# A minibinder at the surface of a bacterial N-acetyltransferase

The starting design is a helical minibinder of 93 residues that rests its N-terminal loop, first helix and third helix against a bacterial N-acetyltransferase family protein. All structures and effects described here are model predictions, untested by experiment.

Target sequence: MPYNIRRAEDTDAPAVARVFNHFVRTGFAAFPSQEVDDSFLDRLRGIAGRFPMHVIESPEGTVVGFAVIRPHHYADTLSRTADATIFILPEHTRQGLGGRILKQLETDARAHAVDTLLGCASSRNEQSIAFQKAHGFVECGRFQRVGHKFNQDFDLVWLQKFL

Starting design: MEPYSPNYLAYPYLYGEISAEEAFSLIRKIVAKNPDVKEAVEELKELKKRLKKNREGTKKDFVGGGGSEEEFDERFDYFMVELDKLIKEVEKR

A model of the two together, with the target as the first chain:
């Protein structure tokens, strides 16, 4: 059975928290230093506004990733722009899933009059930066040495894609 | 098609980024765009239910960002009072 990209459901709450918390504990993809609880799915769907949230199911039926876009800013003059969030467990990233879920997020964006996506990554998350550039994002800003995790400094790298 | 929802706009207030006046001004604008009164009321009631369900997680985020528990509780309780007023207002349309 193939990987499945589907709408998130309330019962996915523990799995979404588990996926995010892997990245909280390891690497530079997630910025919080403290793990989230099972309310994380619903809180993330809340800040997504009208945009749907998606999960990625493995062939075995396990949630191994999630993705959503959220309005960039509450000011209506910025409503054309949304921030993209994609997390896929490392064991599952070599399956083209990132490109597939990004296409879904671009469809979601267009359905809601969004024509610009922003991505944000730690400078130490080279895989994410490379992924975004490979899919048409261009670096548009860099906040030097504003992050600190695991006793290491990092920049925040902002990338943008016009749809 | 507006990308915003009342649920989205609650969080800038709860995290201290905007005032209650600003948050409810934006929420009222979204609600006013929906001509279906029943749907608008149900969306606001669902917001209330979801905020209650997620209160502890949201409070943890606020405190993790440097806020106090007392400040969060005051912001949350105030929002819930004003949300109840808005629901009653929309029900009267």
């Amino acid at each position: 059975m193939p990987y499945n990209i589907r709408r998130a459901e309330d019962t996915d709450a523990p799995a979404v928290a588990r996926v995010f918390n892997h990245f909280v504990r390891t690497g530079f993809a997630a910025f919080p230093s403290q793990e989230v609880d099972d309310s994380f799915l619903d809180r993330l769907r809340g800040i997504a506004g009208r945009f749907p949230m998606h999960v990625i199911e493995s062939p075995e039926g396990t949630v191994v990733g999630f993705a959503v876009i959220r309005p960039h800013h509450y000011a209506d003059t910025l409503s054309r722009t949304a921030d993209a969030t994609i997390f896929i467990l490392p064991e599952h990233t070599r399956q083209g899933l990132g490109g597939r879920i990004l296409k879904q997020l671009e469809t979601d964006a267009r359905a809601h009059a969004v024509d610009t996506l922003l991505g944000c990554a730690s400078s130490r998350n080279e895989q994410s930066i490379a992924f975004q550039k490979a899919h048409g994002f261009v670096e548009c800003g860099r906040f030097q040495r504003v992050g600190h995790k695991f006793n290491q400094d990092f920049d925040l790298v902002w990338l943008q894609k016009f749809l | 098609m507006e990308p915003y929802s009342p649920n989205y706009l609650a969080y800038p207030y709860l995290y201290g980024e905007i005032s209650a006046e600003e948050a409810f001004s934006l929420i009222r604008k979204i609600v006013a765009k929906n001509p279906d009164v029943k749907e608008a009321v149900e969306e606001l009631k669902e917001l209330k239910k979801r905020l209650k369900k997620n209160r502890e997680g949201t409070k943890k985020d606020f405190v993790g960002g440097g806020g106090s528990e007392e400040e969060f509780d005051e912001r949350f309780d105030y929002f819930m009072v004003e949300l109840d007023k808005l629901i009653k207002e929309v029900e009267k349309r």

The binder's Pro3, Tyr4 and Tyr8 form backbone hydrogen bonds with the target's Gly46 and Arg50, and the two tyrosines lie against the target's Pro71 and Tyr74. From helix 3, the binder's Glu43, Arg50 and Asp61 make salt bridges to the target's Arg50, Asp42 and Arg43, respectively. Each variant is compared with the parent sequence, meaning the best design up to that point.

## The N-terminal loop and its neighbors

The predicted verdict on E2L is reduced binding. The binder's Glu2 only grazes the target's Arg50 and His112, yet with leucine there the model cannot place the binder reliably. Such light contacts do not explain the loss, though a greasy side chain may be ill suited to these polar neighbors.

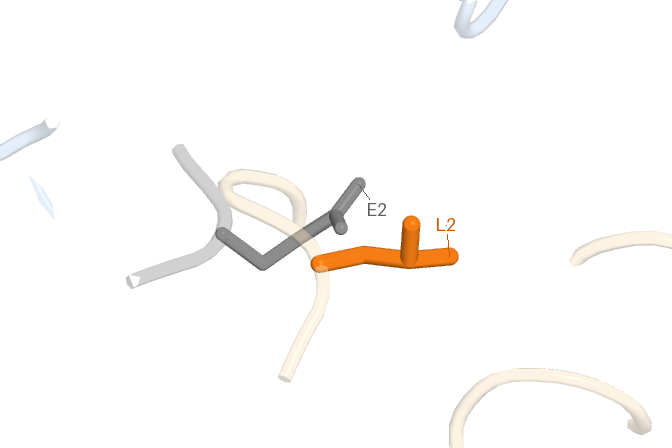
E2L, with the old side chain in gray and the new in orange; target residues, blue in these close-ups, are too distant to appear here. Each close-up shows one of several predicted models, with close polar atoms joined by dashes; a bond that most other predictions lack is treated as absent in the text.

Predicted affinity after Y8G/G57D is reduced, and the binding mode becomes uncertain. In the parent, the binder's Tyr8 covers the target's Ile47, Pro71 and Tyr74, while Gly57 in helix 3 skims the target's Asp37, Ser39 and Arg43. Glycine removes the ring and tends to loosen a helix, and the new aspartate could repel Asp37. Either mutation may be responsible.

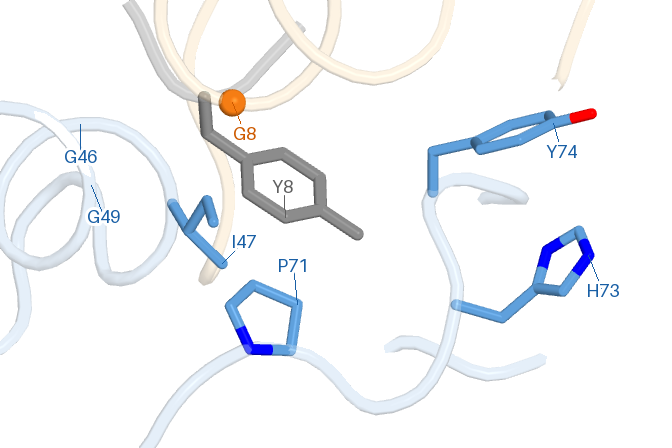
Y8G beside the target's Gly46, Ile47, Pro71 and Tyr74.

When M1Q/P12V is modeled, the complex is stabilized. Both sites become lighter contacts: Gln1 only brushes the target's Ala111 and His112, where methionine rested, and Val12 brushes the target's Ile47 and Tyr74, where proline lay against Tyr74. Meanwhile, the binder's Tyr8 gains a hydrogen bond to the backbone of Tyr74. Removing a proline may let helix 1 settle differently, but the mutations cannot be credited separately. Both enter the parent sequence.

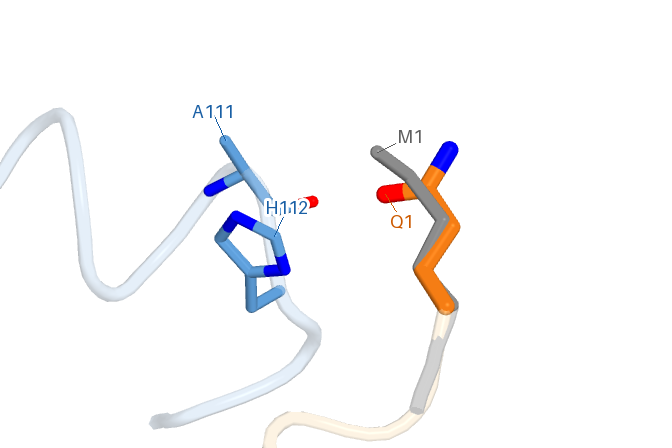
M1Q beside the target's Ala111 and His112.

Applied to this binder, P3E/D61Y is predicted to be highly detrimental, leaving no dependable placement on the target. The parent's Pro3 lies against the target's Phe51 and shares a main-chain hydrogen bond with its Arg50, while Asp61 pairs with the target's Arg43. The variant gives up both a rigid nonpolar residue and a complementary charge, and either loss could matter.

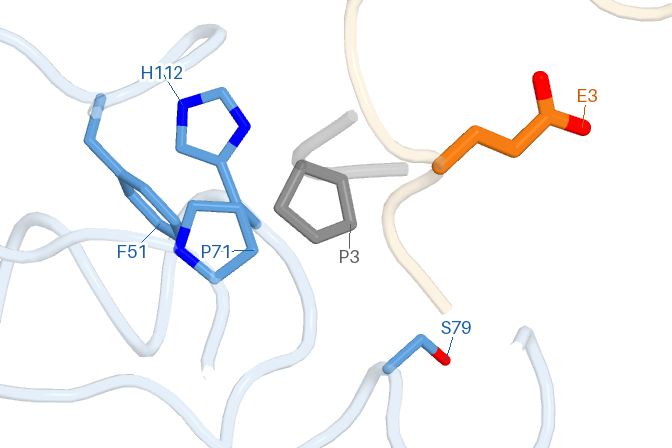
P3E laid onto the parent's pose, near the target's Phe51, Pro71, Ser79 and His112.

The computed verdict on E2S is greatly improved binding. Like glutamate, the binder's Ser2 makes only glancing contact with the target's Arg50 and His112. Elsewhere, the binder's Tyr4 stops leaning on the target's His73, which hardly accounts for the gain. Taken with the leucine variant, the result suggests that this loop position prefers a small, neutral, polar residue. E2S is carried forward.

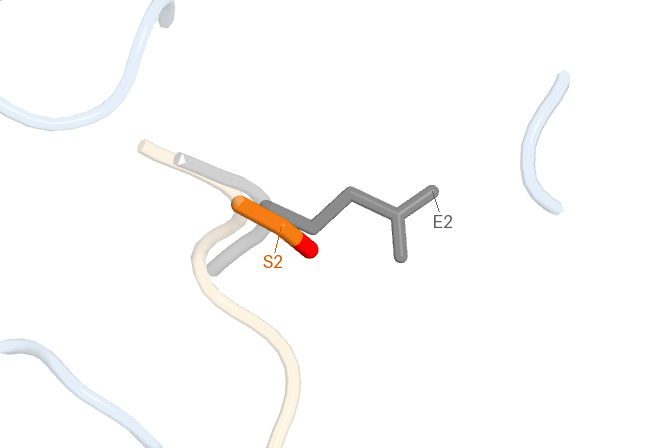
E2S, with no target residue near enough to be drawn.

## The aromatic contacts and the helices alongside

Expected affinity falls after Y4F. The binder's Phe4 still sits against the target's Pro71, Tyr74 and Ser79, adds contact with His73, and keeps the backbone hydrogen bond to the target's Arg50. What disappears is the hydrogen bonding from the tyrosine hydroxyl to the backbone of His73 and Ala75. Since the hydroxyl is the only chemical difference, the site appears to reward a ring with a polar tip.

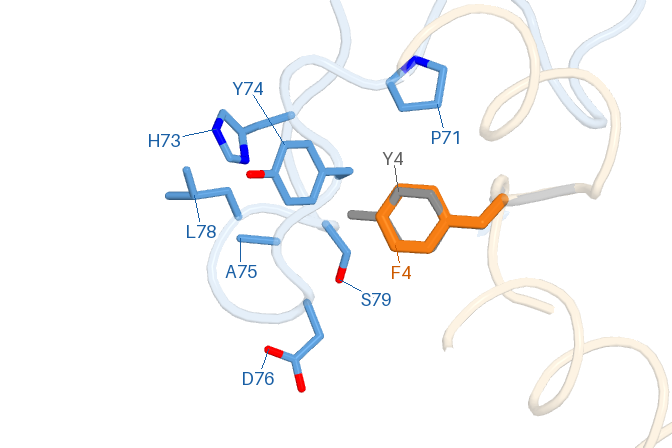
Y4F among the target's Pro71, His73, Tyr74, Ala75 and Ser79.

Modeling S5K/L26V gives a less stable complex. The binder's Lys5 touches the target's Gly49 and Arg50 as serine did, but brings a positive charge near that arginine. In helix 2, Val26 loses leucine's faint contact with the target's Tyr74. The binder's N-terminal loop also shifts: Gln1 loses a backbone hydrogen bond to His112, and Pro3 leaves Phe51 for Ser79 and changes how it bonds to the target's Arg50. Charge repulsion is one plausible cause, although the valine may contribute.

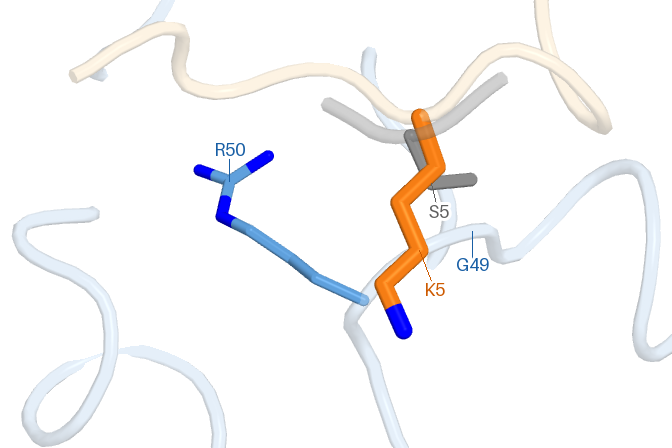
S5K beside the target's Gly49 and Arg50.

I30F/R50N is predicted to be strongly unfavorable for binding. The binder's Phe30 presses more closely on the target's Arg50 than isoleucine did. The binder's own Arg50, which in this parent forms salt bridges with the target's Asp10 and Asp42, becomes a short, neutral asparagine with no lasting contact. The binder's Lys53 takes up a bridge to Asp42, while Gln1 loses its bond to His112. The lost arginine bridges are a likely cost, but the bulkier Phe30 could also be at fault.

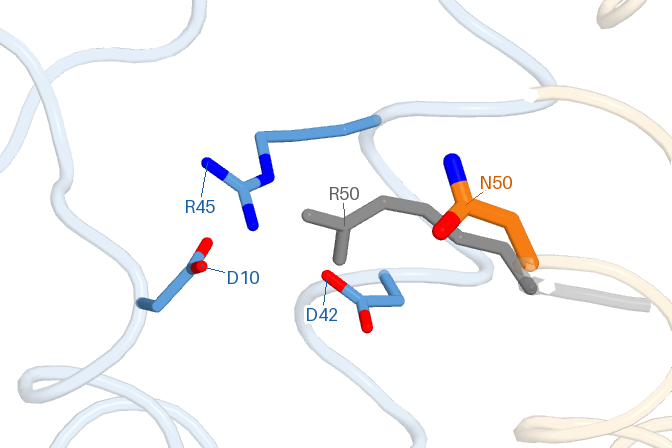
The binder's R50N near the target's Asp10, Asp42 and Arg45.

For Y8W/E43H, the predicted verdict is sharply reduced binding. The binder's Trp8 keeps tyrosine's contacts with the target's Gly46, Ile47, Pro71 and Tyr74 and extends to His73, but its side-chain hydrogen bond moves from the backbone of Tyr74 to that of Ile47. The binder's His43 lets go of the target's Arg50, with which glutamate formed a salt bridge. The larger ring evidently does not rescue the pair, and may itself fit less well.

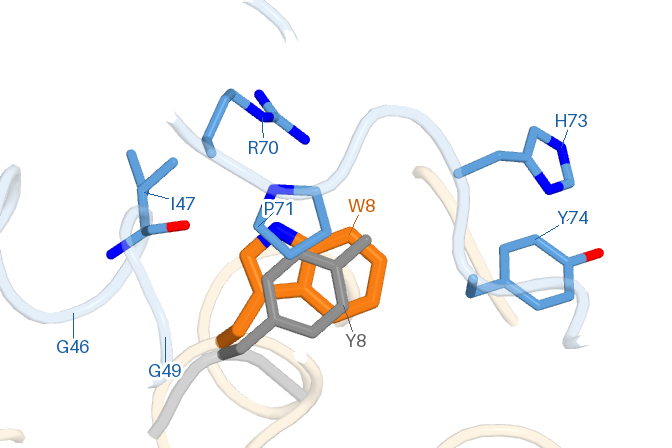
Y8W among the target's Gly46, Ile47, Pro71, His73 and Tyr74.

Predicted affinity after L9H is improved. The binder's Leu9 and His9 both just reach the target's Tyr74, so the contacts offer no explanation. Histidine may simply suit the rim of the interface better than a wholly nonpolar side chain. The parent sequence now includes L9H.

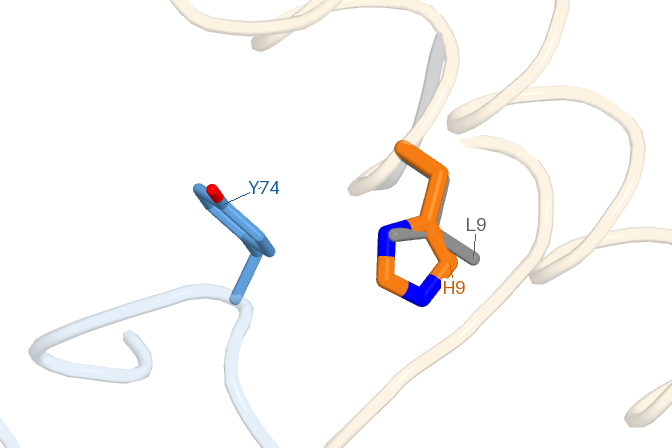
L9H beside the target's Tyr74.

## Helix 3 and its surroundings

When E43F/R50N is modeled, the complex is destabilized. The binder's Phe43 makes no persistent contact in place of the salt bridge to the target's Arg50, and its Asn50 merely grazes the target's Asp42, with the bridges to Asp10 and Asp42 gone. A new backbone hydrogen bond from the binder's Ser2 to the target's Arg50 seems insufficient compensation. Every variant that removes either charge fares worse, which suggests that the ion pairs help, although neither is changed alone.

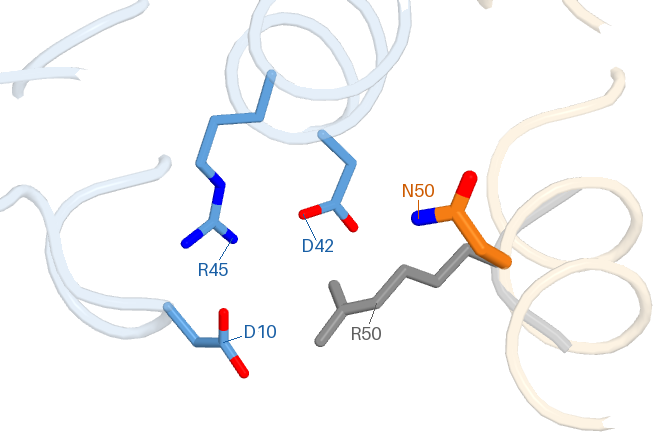
The binder's R50N, from the E43F/R50N variant, near the target's Asp10, Asp42 and Arg45.

Y4Q/N54Y is expected to be very damaging to binding, and the model no longer settles on a clear arrangement. Glutamine at binder position 4 can form hydrogen bonds but lacks the broad ring that covered the target's Pro71 and Tyr74. Tyrosine at position 54 adds bulk where asparagine fitted against the target's Ser39, Asp42 and Arg43. Lost surface, crowding or both could underlie the result.

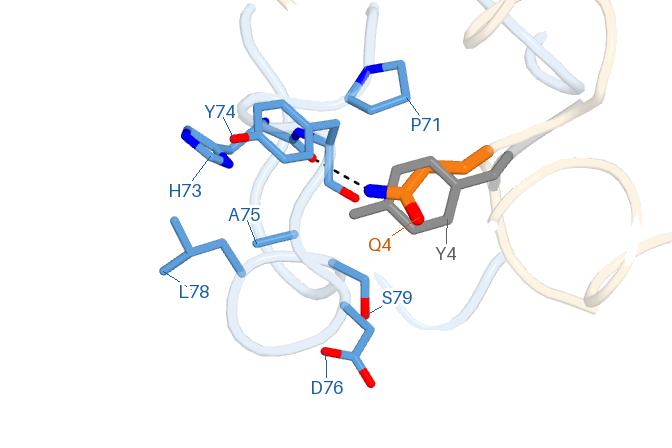
Y4Q among the target's Pro71, His73, Tyr74, Ala75 and Ser79.

The modeled verdict on G64S is essentially unchanged binding. Neither glycine nor serine at this helix 3 position stays in contact with the target, which is consistent with the lack of effect. The parent keeps its glycine.

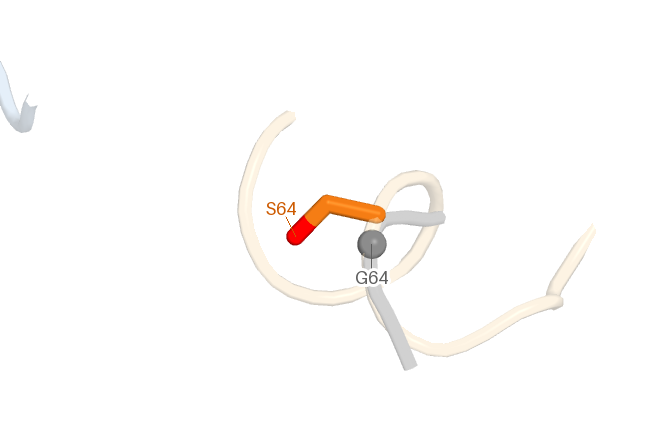
G64S, with no target residue close enough to show.

## Helix 4 and the edge of helix 1

Computed affinity after Y78E is about the same. This position in the binder's helix 4 has no sustained target contact with either residue. The binder's Gln1 loses its bond to the target's His112, and its Glu22 comes away from the target's Tyr74, suggesting that these peripheral contacts count for little. The mutation is not retained.

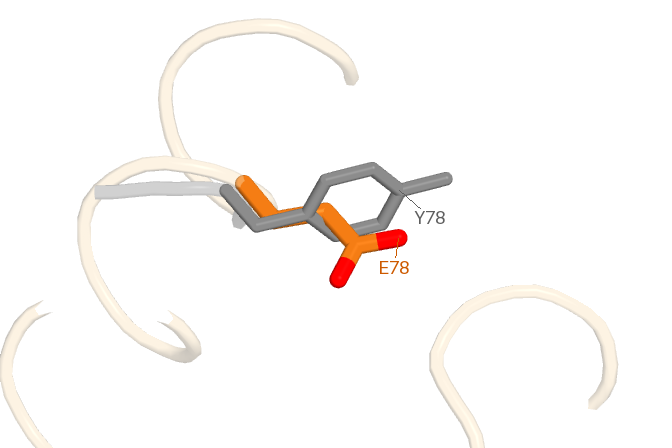
Y78E, with no target residue within drawing range.

With N7A/G64S, the modeled complex is stabilized. The binder's Ala7 lies against the target's Gly46 as asparagine did, and Ser64 remains clear of the target. Because G64S alone is neutral on the same parent, N7A is the probable source of the gain. Alanine favors a helix, and its methyl group may sit neatly on the backbone that Gly46 leaves exposed. Both mutations are kept.

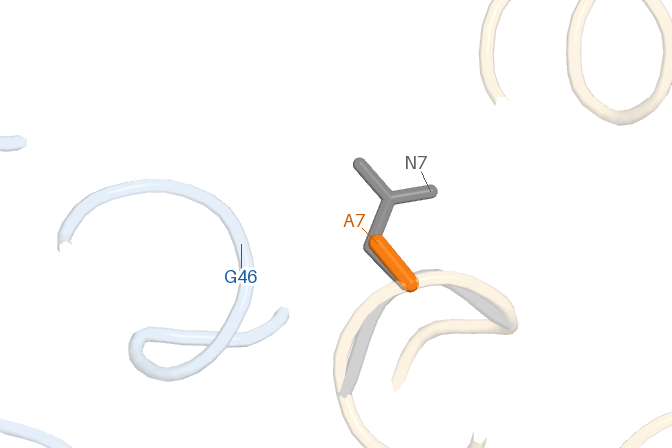
N7A beside the target's Gly46.

## The interface as a whole

The best design carries M1Q/E2S/N7A/L9H/P12V/G64S. It is predicted to bind far better than the starting design, and its interface is modeled with confidence.

Final design: QSPYSPAYHAYVYLYGEISAEEAFSLIRKIVAKNPDVKEAVEELKELKKRLKKNREGTKKDFVSGGGSEEEFDERFDYFMVELDKLIKEVEKR

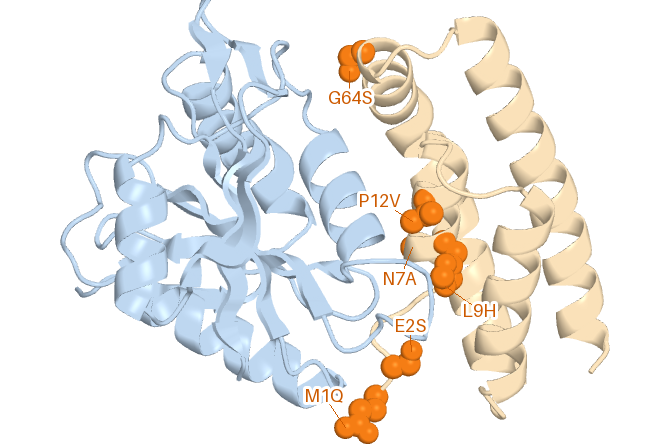
The final complex, with the target in pale blue, the binder in pale orange and the side chains that differ from the start as orange spheres.

The predictions favor tyrosine at binder positions 4 and 8, covering the target's Pro71 and Tyr74 and hydrogen-bonding to the backbone from His73 to Ala75. The evidence is most direct for Tyr4, where even phenylalanine falls short. They also support keeping the binder's Pro3 against Phe51, its Asn54 beside Asp42, and its charge pairs: Glu43 with the target's Arg50, Arg50 with the target's Asp10 and Asp42, and Asp61 with the target's Arg43. That support comes from paired mutations and is less certain.

Around this core, the predictions prefer modest side chains on the binder: serine at position 2, probably alanine at 7, and histidine over leucine at 9. They argue against leucine at position 2, loss of either tyrosine ring, removal of the salt bridges and, more tentatively, a positive charge at position 5 beside the target's Arg50.